Side-chain substitutions in a nanobody against a minor capsid protein

The target was a minor capsid protein, or possibly one domain of it: MSLDFLDSVMDAIENNVDLKDMKLRTAILKPESIALLLTPNNDKQGYQDGSYERSFSFNLNASSKQEMKVIDVLNAISAYFDNAEIDSIQSQNGSFVLEDKETTSVTNIVSVSDDGTFIYSAGFKIKLYIESEEK

The starting binder was this nanobody (VHH), numbered sequentially rather than by an antibody scheme: QVQLVESGGGLVQAGGSLRLSCAASGSIDSILLNGWYRQAPGKQRDFLAVIPLLQPTEYADSVKGRFTISRDNAKNTAYLQMNSLKVEDTAVYYCAALINNGGQLFYWGQGTQVTVSS

In silico complex, binder last:
């Protein structure tokens, strides 16, 4: 069973935050988009029944020629992520239970390209409980 | 202090192949994402392909099946293999990378010209 946490997180954001017509995507970074990019994380703890907890870290990288739009959207996402109830983000295929979430870095500038496109980033971490595949 | 340098561009006949390279140098802890983009004269820079460190590779529909992105993490180098080239593939090709070196910054290469003749 594939972990569907990326889809669950992206759906929660899209359903609860005004993205000001920016498109939320998994990796593609282009104007008027927000790219979710996984970053390295080694945190994993197993249990005797084959279940385990695992953390995933990721950034949202937002790009637009409108600097304040990018900042406002990322700040709104961070505010949502900090305040949302844990049980409001659920797997659709039963592959995980969300145990914890946090914003790990404030919205910060990543680049300004020659054509005036701004990229800002905010960082996040989630902790998942994952049951044994043998059930 | 990080630089991206593209190479491998040039003139090729339609139906031909080229392989572009993008070497990253400087202070690099990790490369979280490599990407390739192109810009034809008078047009916006278009996304072609991206290979994240921890996520599946993604391609633009216009190049899927003809172009292959890859990366060699030991050399901090990304590649774009371009097969079955068409005249409409003529553009300046840019590599890009999101690089962690104490903080995350997004870098562009200088661009390399690809010209496909009929």
């Amino acid at each position: 069973m594939s972990l569907d946490f990326l889809d669950s997180v992206m759906d929660a954001i899209e359903n609860n935050v005004d993205l000001k017509d920016m498109k939320l995507r998994t990796a593609i970074l282009k104007p008027e988009s927000i790219a979710l990019l996984l970053t390295p994380n080694n945190d994993k703890q197993g249990y005797q029944d084959g279940s385990y907890e695992r953390s995933f870290s990721f950034n949202l990288n937002a790009s637009s020629k409108q600097e304040m739009k990018v900042i406002d959207v990322l700040n709104a996402i961070s505010a949502y992520f900090d305040n949302a109830e844990i049980d409001s983000i659920q797997s659709q295929n039963g592959s995980f239970v969300l145990e914890d979430k946090e914003t790990t870095s404030v919205t910060n500038i990543v680049s300004v390209s020659d054509d005036g496109t701004f990229i800002y980033s905010a960082g996040f971490k989630i902790k998942l409980y994952i049951e044994s595949e043998e059930k | 202090q990080v630089q991206l340098v593209e190479s491998g561009g040039g003139l090729v006949q339609a139906g031909g192949s080229l392989r572009l390279s993008c070497a990253a140098s400087g202070s690099i802890d990790s490369i979280l994402l490599n990407g390739w983009y192109r810009q034809a004269p008078g047009k916006q820079r278009d996304f072609l392909a991206v290979i994240p460190l921890l996520q599946p590779t993604e391609y633009a529909d216009s190049v899927k099946g003809r172009f292959t992105i890859s990366r060699d993490n030991a050399k901090n180098t990304a590649y774009l293999q371009m097969n079955s080239l068409k005249v409409e593939d003529t553009a300046v090709y840019y590599c890009a990378a999101l690089i962690n070196n104490g903080g995350q910054l997004f870098y562009w290469g200088q661009g390399t010209q690809v010209t496909v003749s009929s």

The site comprised strand residues Thr26, Leu36, Leu37, Leu38, Asn59, Asn61, Val110, Ser111, Ile119 and Ser121 of the target, and loop residues Ala27, Ile28, Leu29, Lys30, Thr39 and Pro40. All structures and binding effects here were predicted by computation, not measured in a laboratory.

Initially, the binder's CDR1 and CDR2 lay along target residues Leu36 to Pro40, its CDR3 reached Leu29, Leu37, Asn59 and Ile119, and its framework met Ile28 and Leu29. Each trial altered the best design so far, called the current lead. Substitutions always refer to the binder.

Trial 1 changed leucine 105 to serine and phenylalanine 106 to leucine in CDR3. The variant's predicted binding far outperformed the starting design's. Position 105 only grazed the target's Val110 before and after, while position 106 exchanged Leu29 and Ile119 for Ser111. Elsewhere, binder Leu32 gained packing against Leu37, and binder Gln104 against Asn59. These contacts did not readily explain so large a gain. Both substitutions were kept.

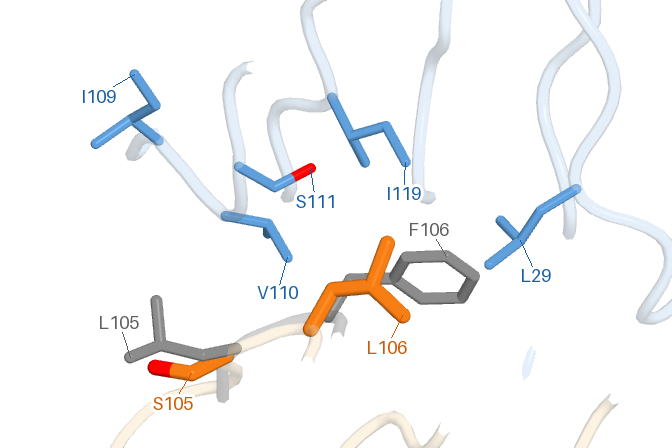
Leucine 105 to serine and phenylalanine 106 to leucine near target Leu29, Val110, Ser111 and Ile119, with old side chains gray, new ones orange and target residues blue. Dashes in these pictures mark polar contacts in a single prediction; the text goes by what most predictions agree on, which may be fewer bonds.

Trial 2 changed leucine 32 to tyrosine in CDR1 and leucine 98 to phenylalanine in CDR3. The computed affinity exceeded the current lead's. Tyr32 lay against the target's Thr39 and Pro40, where leucine had met Leu37 and Thr39. Phe98 packed against Leu37, Asn59 and Asn61, whereas leucine had only brushed this surface, suggesting that the ring filled spare room. Binder Trp108 gained a hydrogen bond to Ser111, although Gln104 lost one to Asn61. The pair was carried forward.

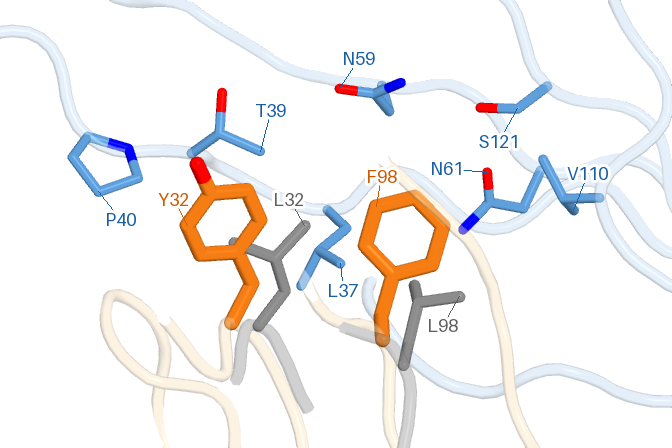
Leucine 32 to tyrosine and leucine 98 to phenylalanine beside target Leu37, Thr39, Pro40, Asn59 and Asn61.

Trial 3 changed leucine 33 to proline in CDR1 and leucine 54 to serine in CDR2. Per the model, binding moved sharply downward, and no reliable complex emerged. The leucines had covered the target's Leu37 to Pro40. Proline restricts the backbone and serine offers little nonpolar surface, so either could have been responsible.

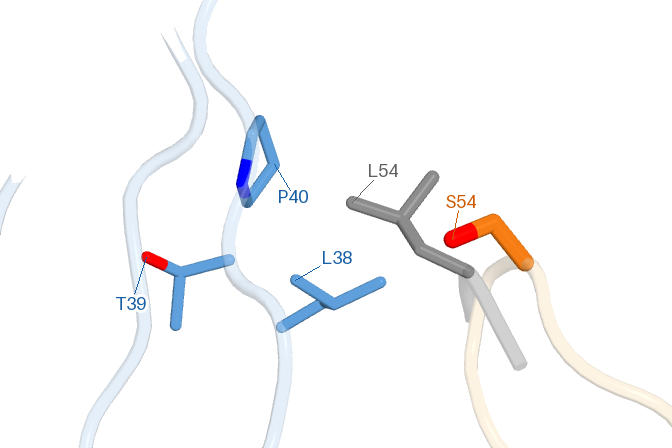
Leucine 54 to serine, overlaid on the earlier pose, near target Leu38, Thr39 and Pro40.

Trial 4 changed phenylalanine 98 to serine and glutamine 104 to leucine in CDR3. The variant showed greatly reduced predicted binding and could not be placed with confidence. Serine presumably could not replace the ring against the target's Leu37, Asn59 and Asn61, and leucine's side chain could not reproduce the glutamine's hydrogen bond to Asn59.

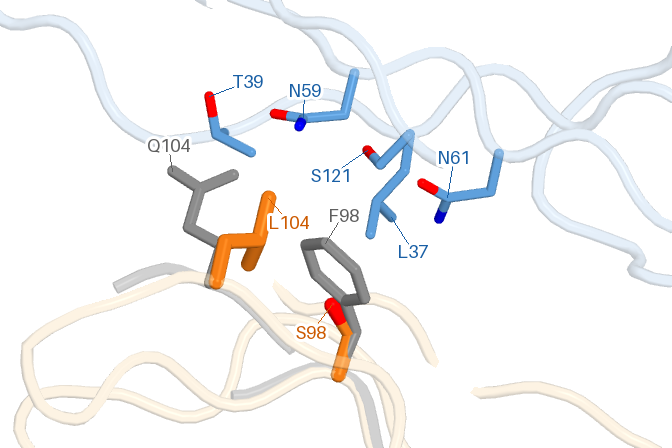
Phenylalanine 98 to serine and glutamine 104 to leucine, overlaid on the earlier pose, near target Leu37, Asn59 and Asn61.

Trial 5 changed proline 52 to leucine in CDR2 and leucine 106 to histidine in CDR3. Modelled binding fell far short of the current lead's, with no dependable pose. Pro52 had scarcely touched the target's Ala27 and Leu37, but may have shaped its loop. Leu106 had rested on Ser111 and Ile119, where the more polar histidine may have fitted poorly.

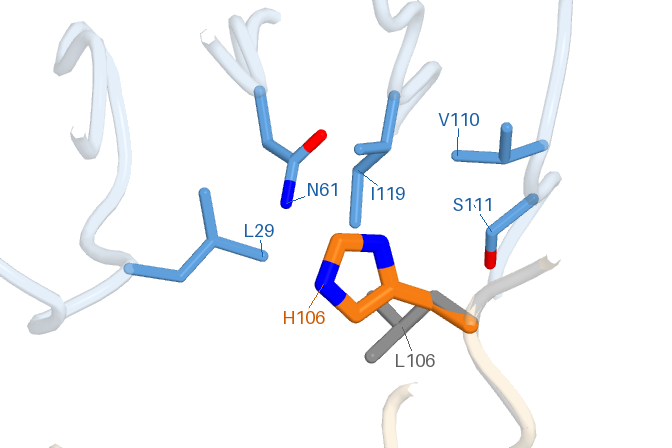
Leucine 106 to histidine, overlaid on the earlier pose, near target Ser111 and Ile119.

Trial 6 changed tyrosine 32 to glutamate and leucine 54 to isoleucine. The predicted affinity trailed the current lead's by a wide margin. Glu32 still met the target's Thr39 and Pro40, but brought a charge against the nonpolar proline. Ile54, which branches nearer the backbone than leucine, retained Leu38 but lost Thr39 and Pro40. Binder Phe98 also lost Asn59, and the hydrogen bond from binder Trp108 to Ser111 disappeared.

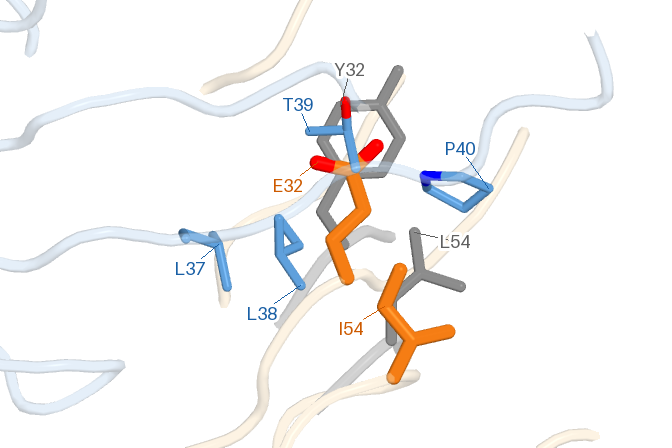
Tyrosine 32 to glutamate and leucine 54 to isoleucine beside target Leu38, Thr39 and Pro40.

Trial 7 changed serine 105 to glycine and leucine 106 to tyrosine. In the model, binding moved upward from the current lead. Gly105, like serine, hardly touched the target's Val110. Tyr106 gave up Ser111 but packed against Leu29, Val110 and Ile119, and formed a backbone-to-backbone hydrogen bond with Val110. The ring plausibly suited this hydrophobic patch, and glycine's flexibility may have helped the backbones meet. This variant became the current lead.

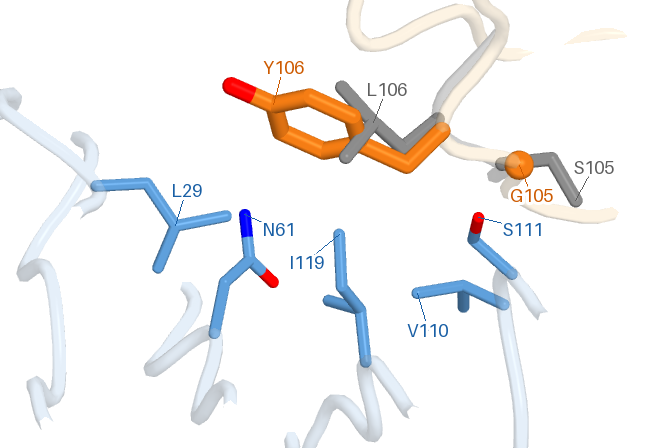
Serine 105 to glycine and leucine 106 to tyrosine near target Leu29, Val110, Ser111 and Ile119.

Trial 8 changed leucine 54 to phenylalanine and tyrosine 106 to histidine. The variant showed much weaker computed binding. Phe54 preserved the contacts with target Leu38, Thr39 and Pro40, although its neighbor Leu53 lost Pro40, and binder Phe98 lost Asn59. His106 still reached Leu29 and Ile119 but lost both packing and hydrogen bonding with Val110. A smaller, more polar ring may have covered the patch less well.

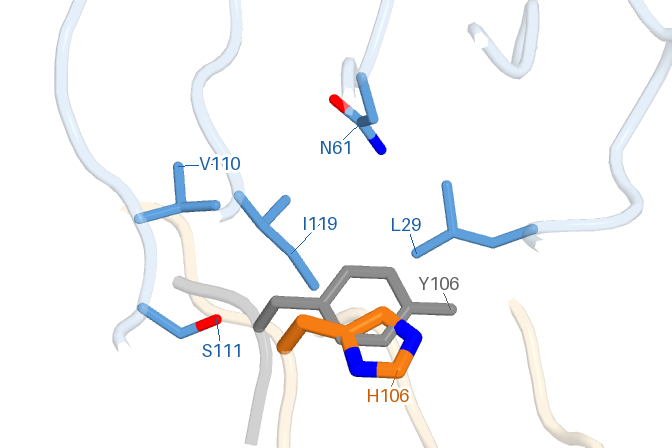
Tyrosine 106 to histidine near target Leu29, Val110 and Ile119.

Trial 9 changed leucine 54 to methionine and tyrosine 106 to glycine. Predicted binding badly underperformed the current lead's, and the binder's placement was uncertain. Glycine left no side chain for the target's Leu29, Val110 and Ile119, a likely cost. Methionine's effect beside Leu38 to Pro40 could not be separated from it.

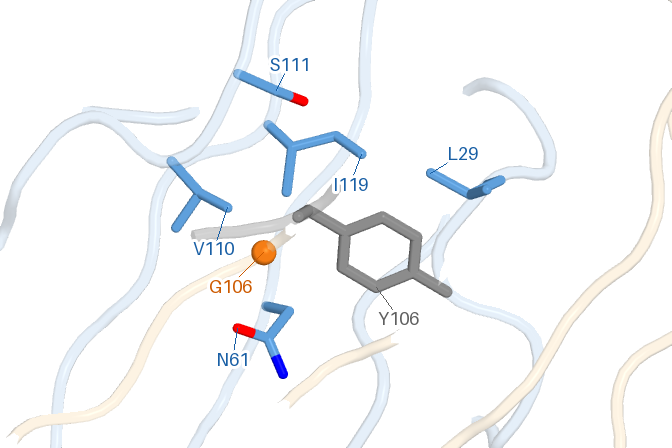
Tyrosine 106 to glycine near target Leu29, Val110 and Ile119.

Trial 10 changed leucine 53 to tyrosine in CDR2 and phenylalanine 98 to isoleucine. The modelled affinity trailed the current lead's. Tyr53 extended its contact from the target's Pro40 to Leu38 and Thr39, but Ile98 held only Leu37, losing Asn59, Asn61 and Val110. Binder Leu54 lost Leu38, and framework Tyr37 lost its hydrogen bond to the Leu29 backbone. New packing at target Ala27, Ile28 and Pro40 apparently did not compensate.

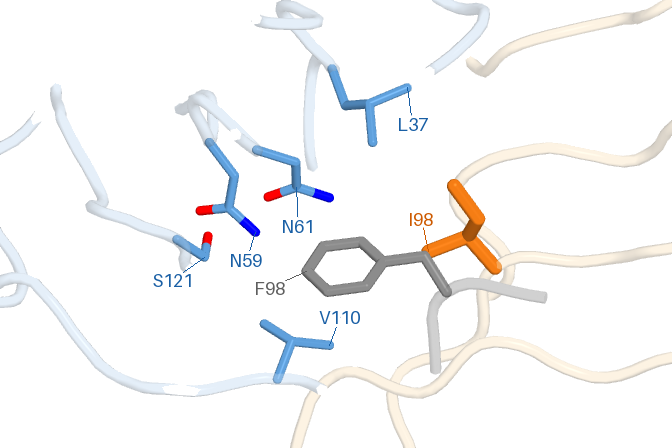
Phenylalanine 98 to isoleucine near target Leu37, Asn59, Asn61 and Val110.

Trial 11 changed tyrosine 32 to serine and proline 52 to aspartate. According to the model, binding dropped steeply, leaving no trustworthy pose. Serine removed the ring that had lain on the target's Thr39 and Pro40, while aspartate probably placed a charge near the nonpolar Ala27 and Leu37.

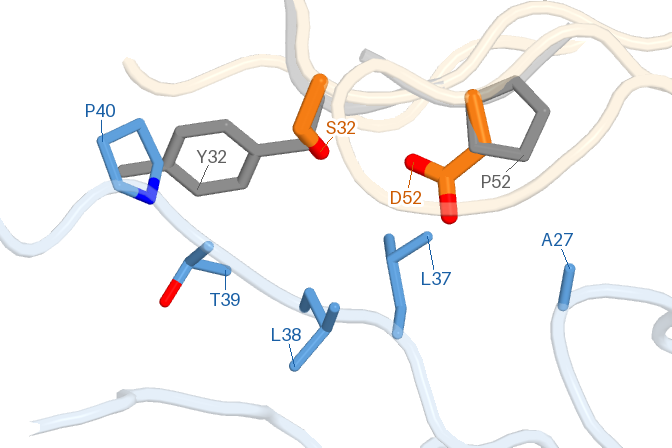
Tyrosine 32 to serine and proline 52 to aspartate, overlaid on the earlier pose, near target Ala27, Leu37, Thr39 and Pro40.

Trial 12 changed leucine 54 to threonine and tyrosine 106 to leucine. The variant showed severely reduced predicted binding, without a reliable complex. Threonine offered a shorter, more polar side chain to the target's Leu38 to Pro40, and leucine removed the ring from Leu29, Val110 and Ile119. Earlier leads had tolerated Leu106, which cast suspicion on Thr54, although those leads had serine at 105.

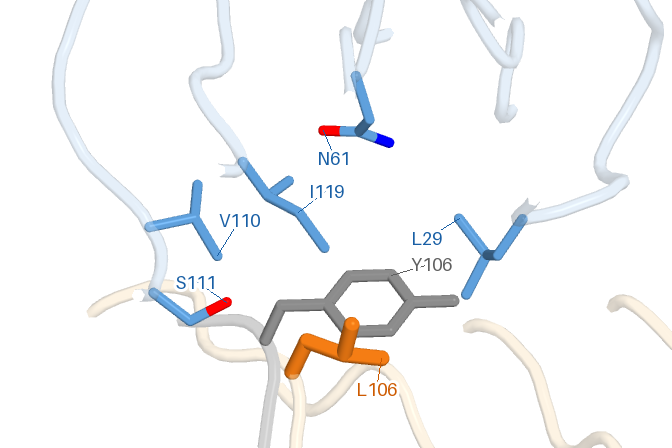
Tyrosine 106 to leucine near target Leu29, Val110 and Ile119.

Trial 13 changed valine 50 to tyrosine and proline 52 to methionine in CDR2. Computed binding fell far below the current lead's, and no convincing pose was found. Val50 had lightly touched the target's Ala27 and Ile28, and Pro52 its Ala27 and Leu37. Light contact need not mean free space, and the larger side chains may have crowded the interface.

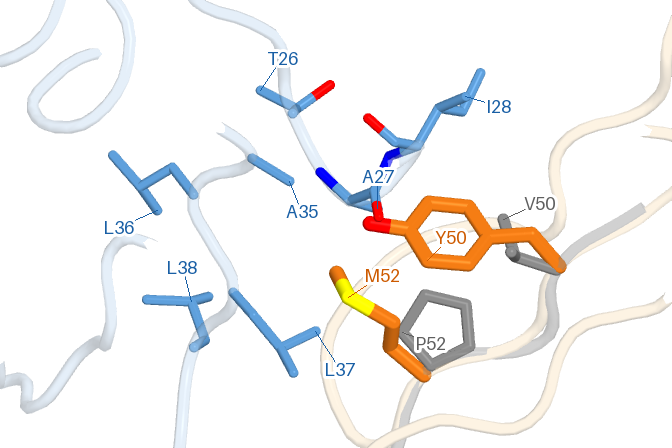
Valine 50 to tyrosine and proline 52 to methionine, overlaid on the earlier pose, near target Ala27, Ile28 and Leu37.

Trial 14 changed leucine 33 to isoleucine and leucine 54 to valine. The expected affinity trailed the current lead's. Ile33 kept the target's Leu37 and added Ala27, while the shorter Val54 kept Leu38 and Thr39 but no longer reached Pro40. That loss may have outweighed the added contact.

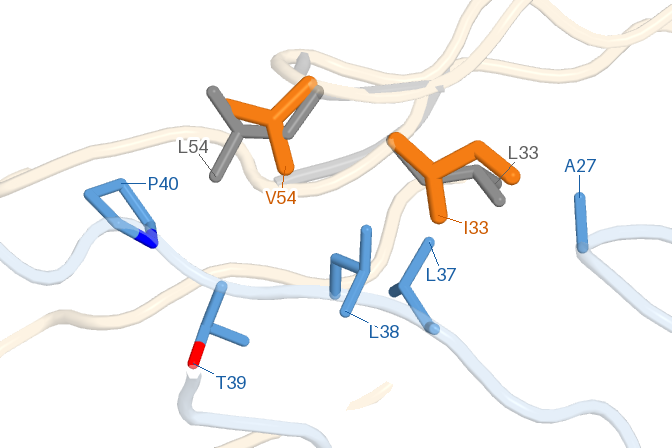
Leucine 33 to isoleucine and leucine 54 to valine near target Ala27, Leu37, Leu38, Thr39 and Pro40.

Trial 15 changed glutamine 55 to proline in CDR2 and phenylalanine 98 to glycine. Per the model, binding moved far downward, and the complex could not be confidently built. Gln55 had hydrogen-bonded to the backbone of target Leu36 and Leu38 and packed against Leu37 and Leu38. Proline cannot donate hydrogen bonds, and glycine removed the ring that also covered Leu37, so both plausibly contributed.

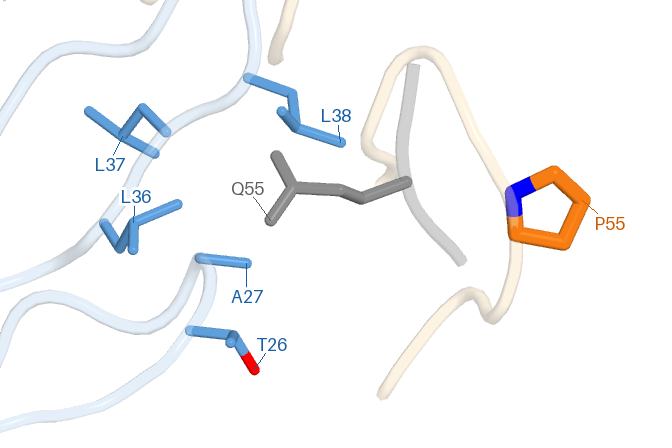
Glutamine 55 to proline near target Leu36, Leu37 and Leu38.

The best design came from trial 7 and differed from the start by Tyr32, Phe98, Gly105 and Tyr106. Its interface was modelled with confidence, and its predicted binding was far better than the starting design's.

Its sequence was: QVQLVESGGGLVQAGGSLRLSCAASGSIDSIYLNGWYRQAPGKQRDFLAVIPLLQPTEYADSVKGRFTISRDNAKNTAYLQMNSLKVEDTAVYYCAAFINNGGQGYYWGQGTQVTVSS

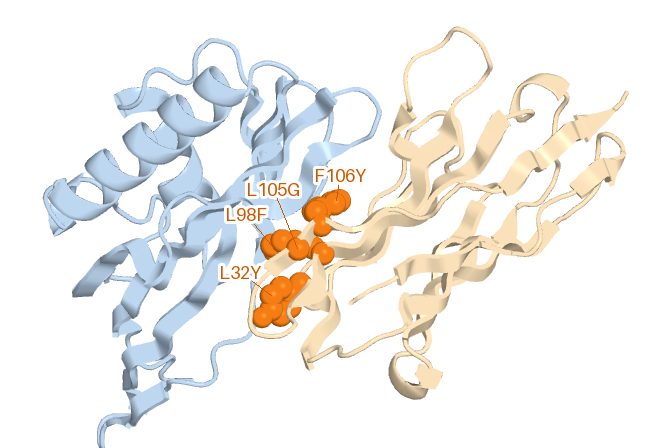
The final complex, with the target pale blue, the binder pale orange and side chains differing from the start shown as orange spheres.

Because substitutions came in pairs, individual preferences remained inferences. The predictions favored aromatic side chains at three binder positions: Tyr32 against the target's Thr39 and Pro40, Phe98 across Leu37, Asn59, Asn61 and Val110, and Tyr106 on Leu29, Val110 and Ile119, with a small residue beside it at 105. They also favored retaining the binder's leucines at 33, 53 and 54 along target Leu37 to Pro40, and its framework Phe47 against Ile28 and Lys30. The polar anchors were binder Gln55 to the Leu36 and Leu38 backbone, Gln104 to Asn59, and Tyr37 to the Leu29 backbone.

The predictions disfavored variants that replaced Pro52 or Leu54, enlarged Val50, shrank Phe98, put histidine or glycine at 106, introduced proline at 33 or 55, or placed acidic residues at 32 or 52. Overall, they favored well-fitted rings and leucines over the target's nonpolar patches, with hydrogen bonds to its exposed backbone preserved.